# Changing the interface of a minibinder against an EexN family lipoprotein

The target is an EexN family lipoprotein from Enterobacteriaceae.

Target sequence: MKSIICFLTLSILFLSGCDEQPKSTEWYKDHPKEMNEKYGECKISGNDTPDCRNAISAYKRTRALEKLESLMNTK

Starting binder: SDEPNPGDSEPVVIVKTDIRTLKKTLMPILKSLNKVEALAKKNKGDKKLSKILVKIIQALEDSIVPLVKILMDLLAILKALQNN

The two are predicted to dock like this:
Amino acid sequence: MKSIICFLTLSILFLSGCDEQPKSTEWYKDHPKEMNEKYGECKISGNDTPDCRNAISAYKRTRALEKLESLMNTK
Amino acid sequence: SDEPNPGDSEPVVIVKTDIRTLKKTLMPILKSLNKVEALAKKNKGDKKLSKILVKIIQALEDSIVPLVKILMDLLAILKALQNN
Repeated sequence: MKSIICFLTLSILFLSGCDEQPKSTEWYKDHPKEMNEKYGECKISGNDTPDCRNAISAYKRTRALEKLESLMNTK
Repeated sequence: SDEPNPGDSEPVVIVKTDIRTLKKTLMPILKSLNKVEALAKKNKGDKKLSKILVKIIQALEDSIVPLVKILMDLLAILKALQNN
């Protein structure tokens, strides 16, 4: 009885402990180190999670804007 | 440079012209993006307005991202044409 209840409680705590809200695209844009690390992890894993979608989106947008600004500012 | 020169071949002129046209299209979009980003920074404390501004930023970026990919491809084509 106690052992089964403790096991079920631990399983629930694992789910609750993984209850972190995904970071937004805007958050990743403001945190380049975390964005780059998450982007690399997501590209290798292929996971389609909200965190991965947001980090990949932030990465693509950031890279495109950096390239564009460089090309426009050379004039 | 993306400026056509009198000695340029027809393919080079076409590609340079496309590059210039694309930059002219992207310039006002980039200026709009910079203005909306400044508004978003100014209004970070207003969560309702910030959500609206973020949606506008994302829409502008959705226009920019694919056009930049095309621009980079055109620049690579130009480099290949000028090297051979």

All structures and outcomes here are computed predictions, and none has been tested at the bench.

## Q58E+D62Y+I64A+V68I

For predicted binding, Q58E+D62Y+I64A+V68I is highly detrimental. In the starting design, our template, binder Gln58 hydrogen-bonds to target Glu26, and binder Asp62 forms a salt bridge with target Arg61. Binder Ile64 and Val68, also on helix 2, cover target Ala64, Leu65 and Leu68. The mutant cannot be placed reliably. Plausible causes include a new acid facing target Glu26, a missing charge pair and less hydrophobic cover.

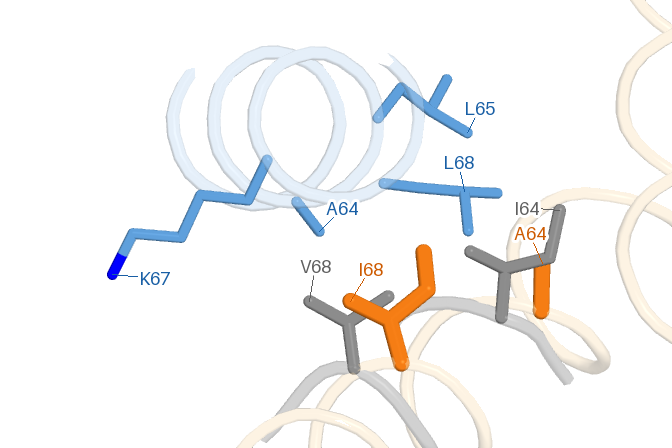
V68I and I64A, with old side chains in gray, new ones in orange and target Ala64, Leu65, Lys67 and Leu68 in blue. Dashes in these pictures mark polar contacts in a single prediction; the text follows the consensus of the predictions, so the two can differ.

## L26A+E37A+E61K+D62Q

Predicted affinity after L26A+E37A+E61K+D62Q is sharply reduced. In the template, binder Glu61 pairs with target Lys29 and Arg61, and binder Asp62 shares that arginine. The changes make this acidic spot positive, which probably repels the target, and also shorten binder Leu26, which rests against target Leu68. No dependable binding mode remains.

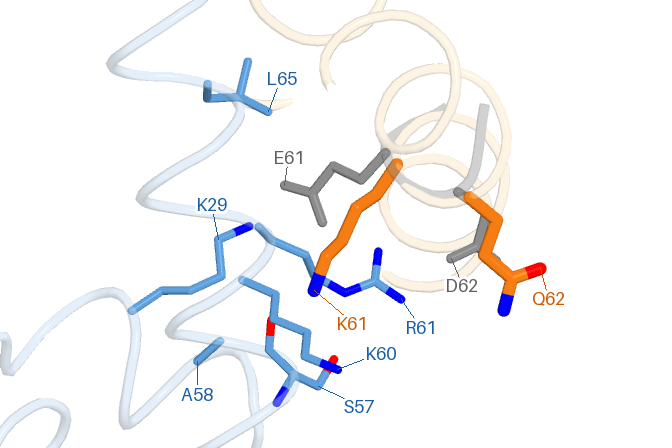
E61K and D62Q, laid onto the template's pose near target Lys29, Lys60 and Arg61.

## K23R+E61F

Our model suggests that K23R+E61F severely hinders recognition of the target. Binder Lys23, on helix 1, lies against target Met72, and arginine preserves its charge. Phenylalanine at binder position 61 cannot form salt bridges, making it the likelier culprit, though the complex is too uncertain to confirm that.

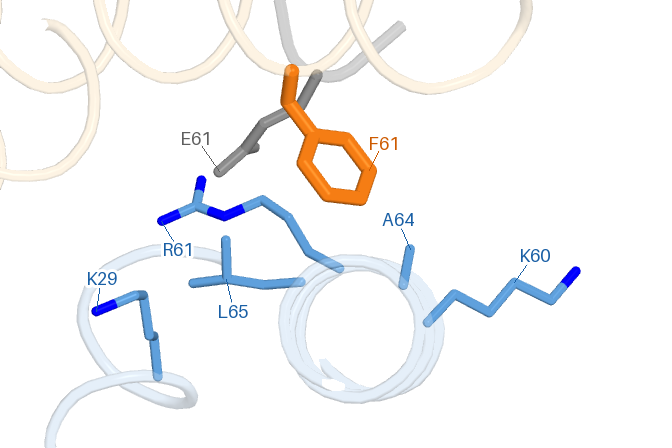
E61F beside target Lys29, Arg61 and Leu65.

## L26F+N34A+E61W+L75F

The L26F+N34A+E61W+L75F mutant is predicted to perform worse than the template. Binder Trp61 still leans on target Arg61, but the glutamate's salt bridges are gone. Binder Phe26 keeps contact with target Leu68, and binder Phe75 reaches target Thr74 as well as Leu71. The whole binder shifts, separating its Leu33 from target Leu65 and its Val54 from target Glu26. Aromatic bulk apparently fails to replace charge pairing.

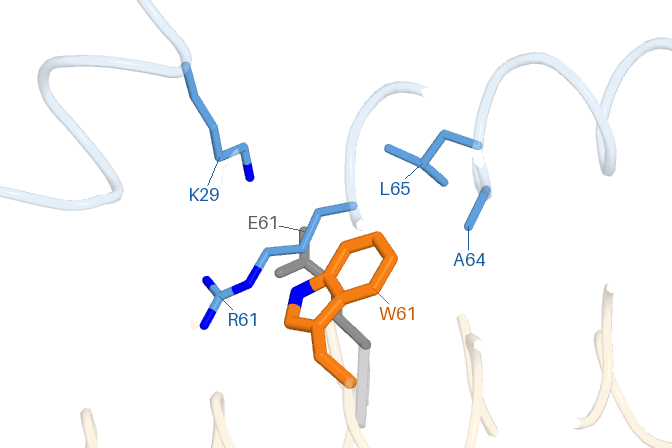
E61W with target Lys29, Arg61, Ala64 and Leu65.

## L30A+E37A+E61A+L75F

With L30A+E37A+E61A+L75F, expected binding goes down steeply. The alanines remove both the charge of binder Glu61 and the bulk that binder Leu30 sets against target Leu68. The model finds no trustworthy arrangement, and either loss could be responsible.

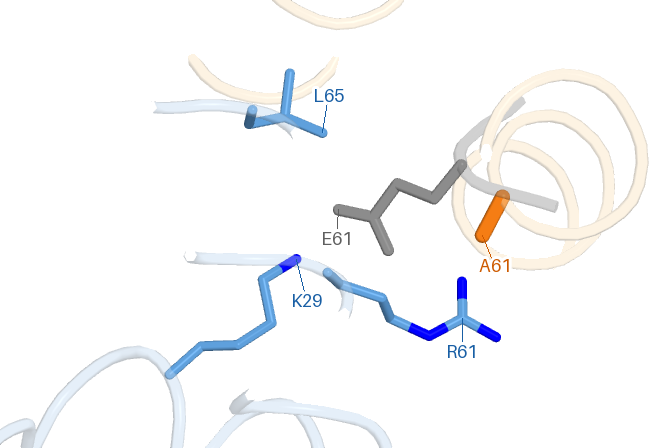
E61A, overlaid on the template's pose with target Lys29, Arg61 and Leu65.

## L71Y+M72F

As far as modelled binding goes, L71Y+M72F is very damaging. In the template, binder Leu71 meets the target's own Leu71, while binder Met72 lies along target Lys67. The mutant has no clear docking position even with binder Glu61 intact. Perhaps rigid rings fit poorly where these aliphatic chains sit, but neither change is tested alone.

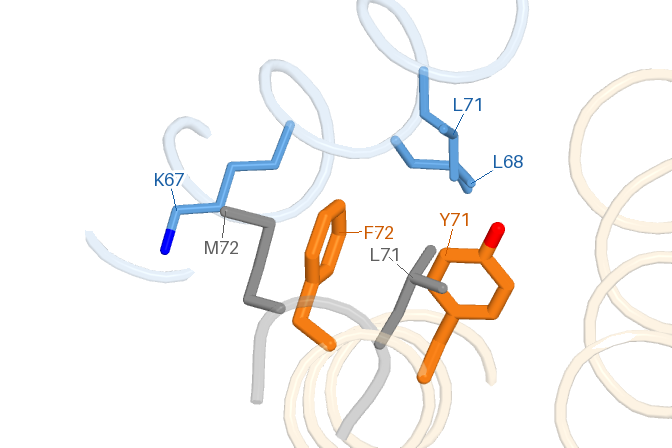
M72F and L71Y near target Lys67, Leu68 and Leu71.

## E37Q+E61K

Computed affinity after E37Q+E61K is greatly reduced. Binder Glu37 only grazes target Lys29 in the template, so suspicion falls mainly on the charge reversal at binder position 61. The mutant's placement is unreliable, but a lysine there would face the positive charges of target Lys29 and Arg61.

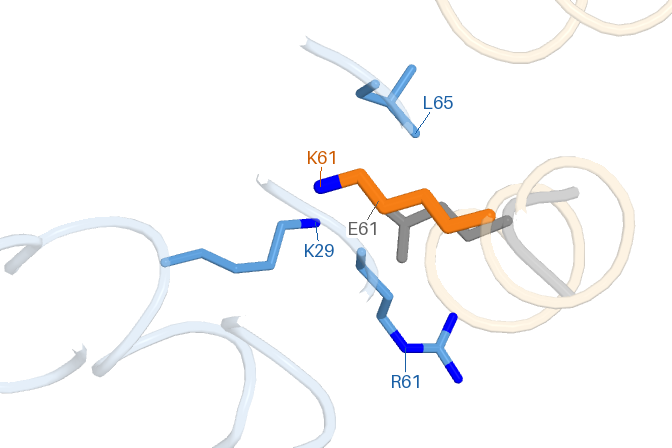
E61K, superimposed on the template's pose beside target Lys29, Arg61 and Leu65.

## D2L+A40R

The model suggests that D2L+A40R enhances recognition of the target. Neither original residue holds a steady contact. Now binder Leu2, in a loop, touches target Lys75, and binder Arg40, on helix 1, lies against target Glu26 and forms a salt bridge with target Asp30. Binder Lys44 also pairs with that aspartate, and binder Lys23 hydrogen-bonds to the backbone of target Leu71. The gain probably comes from widening the interface, and both changes enter the template.

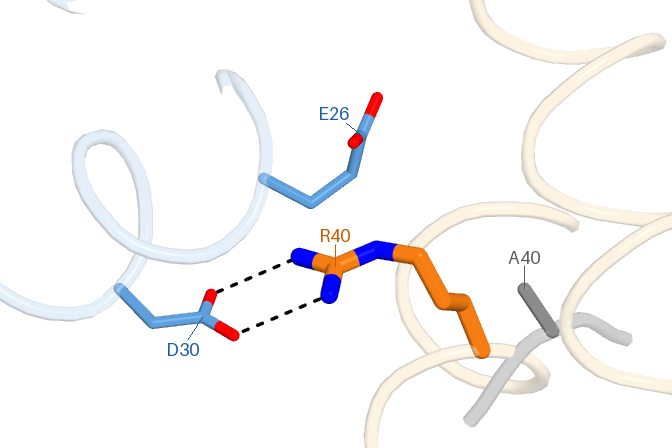
A40R with target Glu26 and Asp30.

## M27S+R40Y

Against the target, M27S+R40Y is predicted to perform on par with the template, which stays as it is. Binder Ser27 touches target Met72, as the methionine does. Binder Tyr40 gives up the salt bridge to target Asp30 and only brushes target Glu26, while binder Val68 regains contact with target Ala64. That salt bridge therefore seems dispensable, at least in this combination.

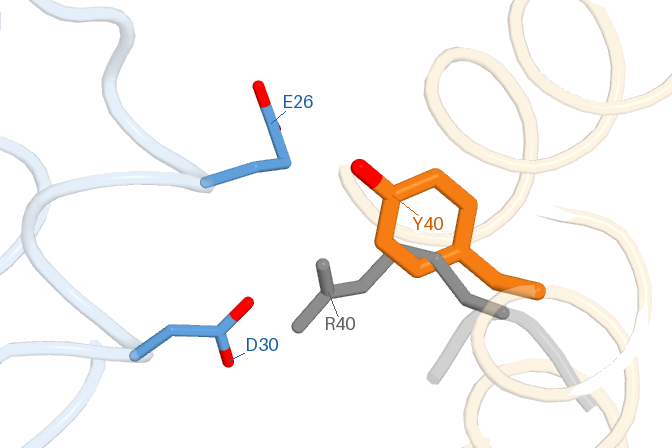
R40Y near target Glu26 and Asp30.

## E61D+V65T

With E61D+V65T, predicted binding falls a long way. Binder Asp61 keeps the salt bridge to target Lys29 but loses the one to target Arg61, presumably because it is a carbon shorter. Binder Val65 sits against target Arg61 and Ala64, whereas the more polar threonine makes no lasting contact. Binder Leu26 also leaves target Leu68. Reach and hydrophobic character may both matter here.

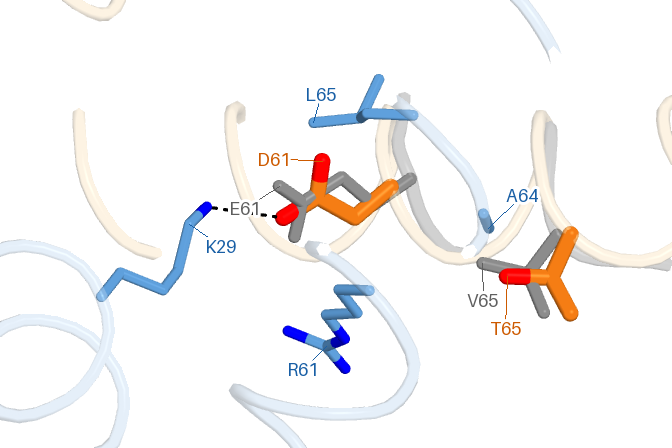
E61D and V65T with target Lys29, Arg61, Ala64 and Leu65.

## L2T+L30D+E61D+I64L

For computed binding, L2T+L30D+E61D+I64L is strongly detrimental. Binder Leu30 contacts target Leu68 and Glu69 in the template, so aspartate would put a charge beside both a hydrophobic side chain and another acid. The shortened acid at binder position 61 may add to the damage, but there is no credible complex to inspect.

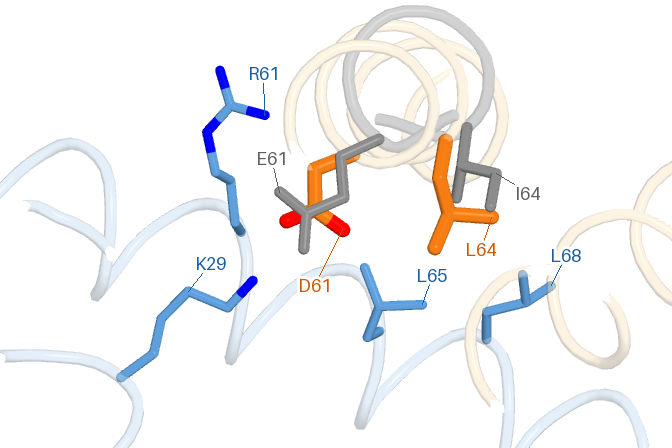
E61D and I64L, laid onto the template's pose near target Lys29, Arg61, Leu65 and Leu68.

## E61Q+L75F

Expected affinity after E61Q+L75F is reduced. Binder Gln61 hydrogen-bonds to target Arg61 but forms no salt bridges. Binder Phe75 again reaches target Thr74, and binder Lys23 gains bonds to the target backbone, yet binder Leu26, Gln58 and Val65 each lose a contact. Glutamine is nearly glutamate's shape, which suggests that the charge itself counts.

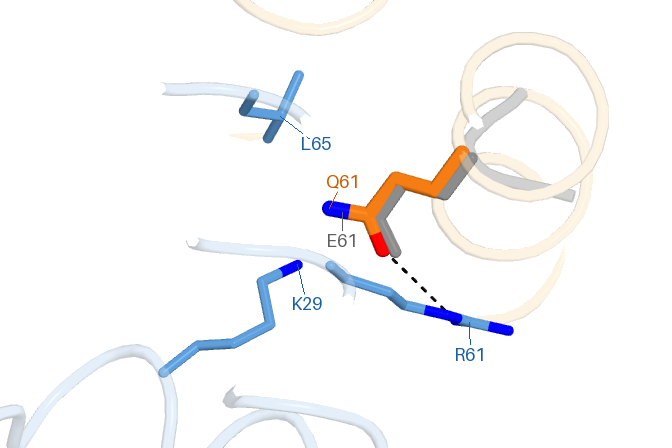
E61Q beside target Lys29, Arg61 and Leu65.

## K41Q+Q58L

Our model indicates that K41Q+Q58L improves recognition of the target. Binder Lys41 hardly reaches target Asp30, whereas glutamine hydrogen-bonds to it. Binder Leu58 trades the old hydrogen bond with target Glu26 for side-chain contact and a backbone hydrogen bond with target Arg61. Arginine's long hydrocarbon stem may suit a leucine neighbour. Either change could supply the gain, and both are carried forward.

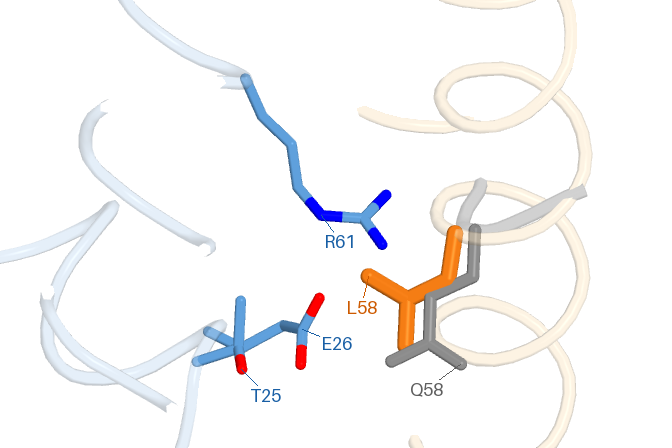
Q58L with target Thr25, Glu26 and Arg61.

## R40A+V54L

The R40A+V54L mutant performs far worse than the template in the prediction. Binder Leu54 still touches target Glu26, but binder Ala40 loses the salt bridge to target Asp30. Binder Gln41 and Lys44 let go of that aspartate too, and binder Glu37 parts from target Lys29. Since tyrosine is tolerated at binder position 40 in an earlier template, lost charge alone is a weak explanation. The patch may need a large side chain there, or the new leucine may disturb it.

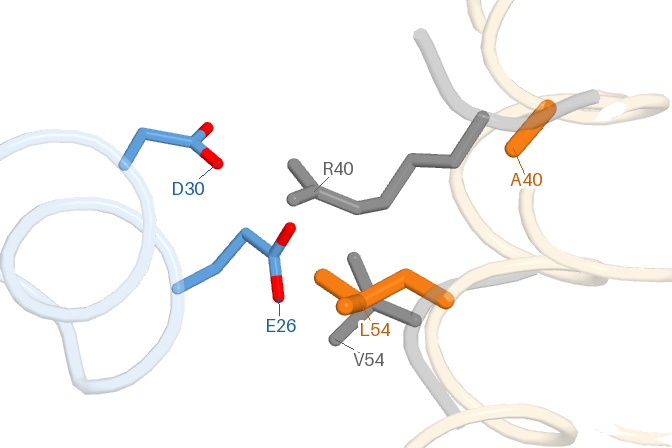
V54L and R40A near target Glu26 and Asp30.

## M27K+L58D

With M27K+L58D, modelled binding goes down. Binder Asp58 gains a salt bridge to target Arg61 but loses the leucine's close fit and backbone hydrogen bond, while binder Lys27 retains little of the methionine's contact with target Met72. Binder Glu61 and Asp62 already serve that arginine, so another acid may be worth less than the nonpolar contacts given up.

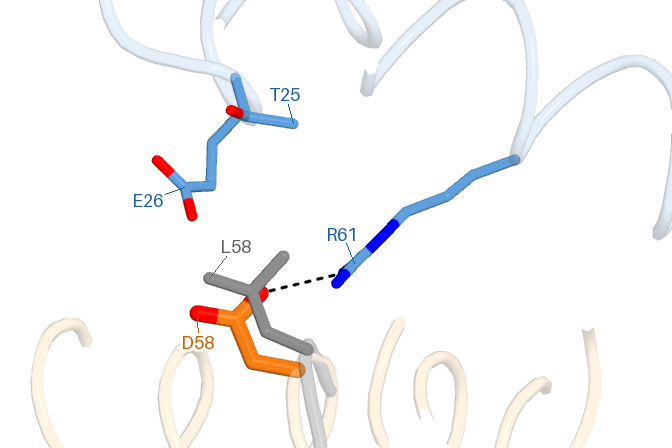
L58D beside target Thr25, Glu26 and Arg61.

## V54I+V65M+M72E+L75F

As far as predicted binding goes, V54I+V65M+M72E+L75F is beneficial, and it becomes the template. Each new side chain keeps its old partners and adds something. Binder Ile54 reaches target Lys29, binder Met65 extends to target Lys60, binder Glu72 forms a salt bridge with target Lys67, and binder Phe75 meets target Thr74. Binder Arg40 also pairs with target Glu26. Together these seem to outweigh losses such as the contact between binder Ile64 and target Leu65, though no single change can be credited.

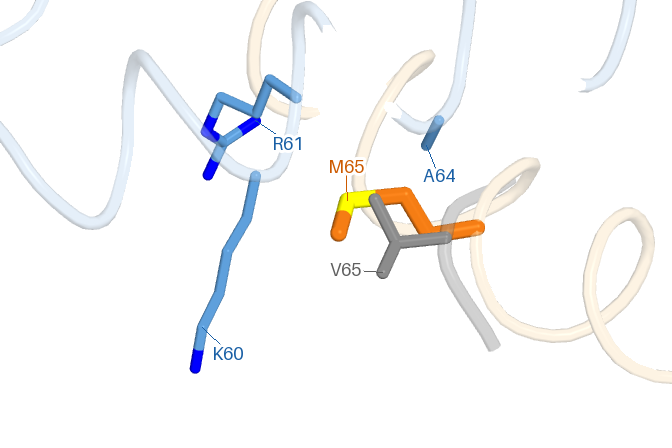
V65M with target Lys60, Arg61 and Ala64.

## What the target wants from a binder

The best design carries D2L+A40R+K41Q+V54I+Q58L+V65M+M72E+L75F. It is predicted to bind far better than the start, with a confidently modelled interface.

Its sequence: SLEPNPGDSEPVVIVKTDIRTLKKTLMPILKSLNKVEALRQKNKGDKKLSKILIKIILALEDSIMPLVKILEDLFAILKALQNN

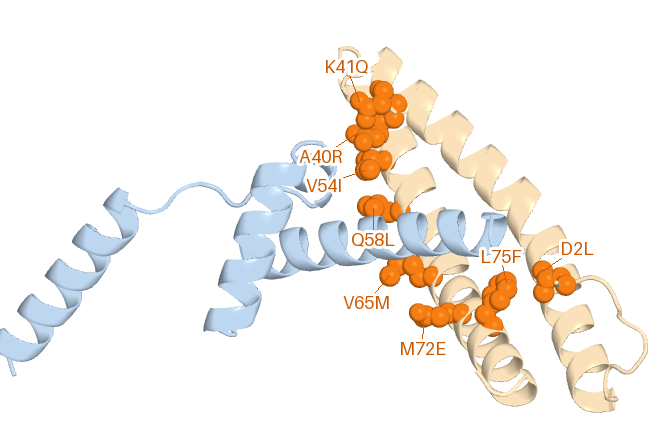
The whole final complex, with the target in pale blue, the binder in pale orange and side chains that differ from the start as orange spheres.

On binder helix 2, the predictions favor a glutamate at position 61, bridging target Lys29 and Arg61. Every mutant replacing it fares worse, although each carries other changes too. Around it they favor binder Asp62 and nonpolar side chains at 54, 58 and 65. Farther along, binder Glu72 complements target Lys67, while binder Leu71 and Phe75 cover target Leu71.

On helix 1, they favor hydrophobic binder Leu30 and Leu33 against target Leu68 and Leu65. Binder Arg40 and Gln41, with Lys44 in the adjoining loop, offer positive charge and hydrogen bonds to target Asp30.

The predictions disfavor combinations that shorten, neutralize or reverse binder Glu61, put alanine or an acid at binder position 30, or place aromatic rings at both 71 and 72. The same goes for R40A+V54L, and for exchanging nonpolar contacts for charges as in M27K+L58D.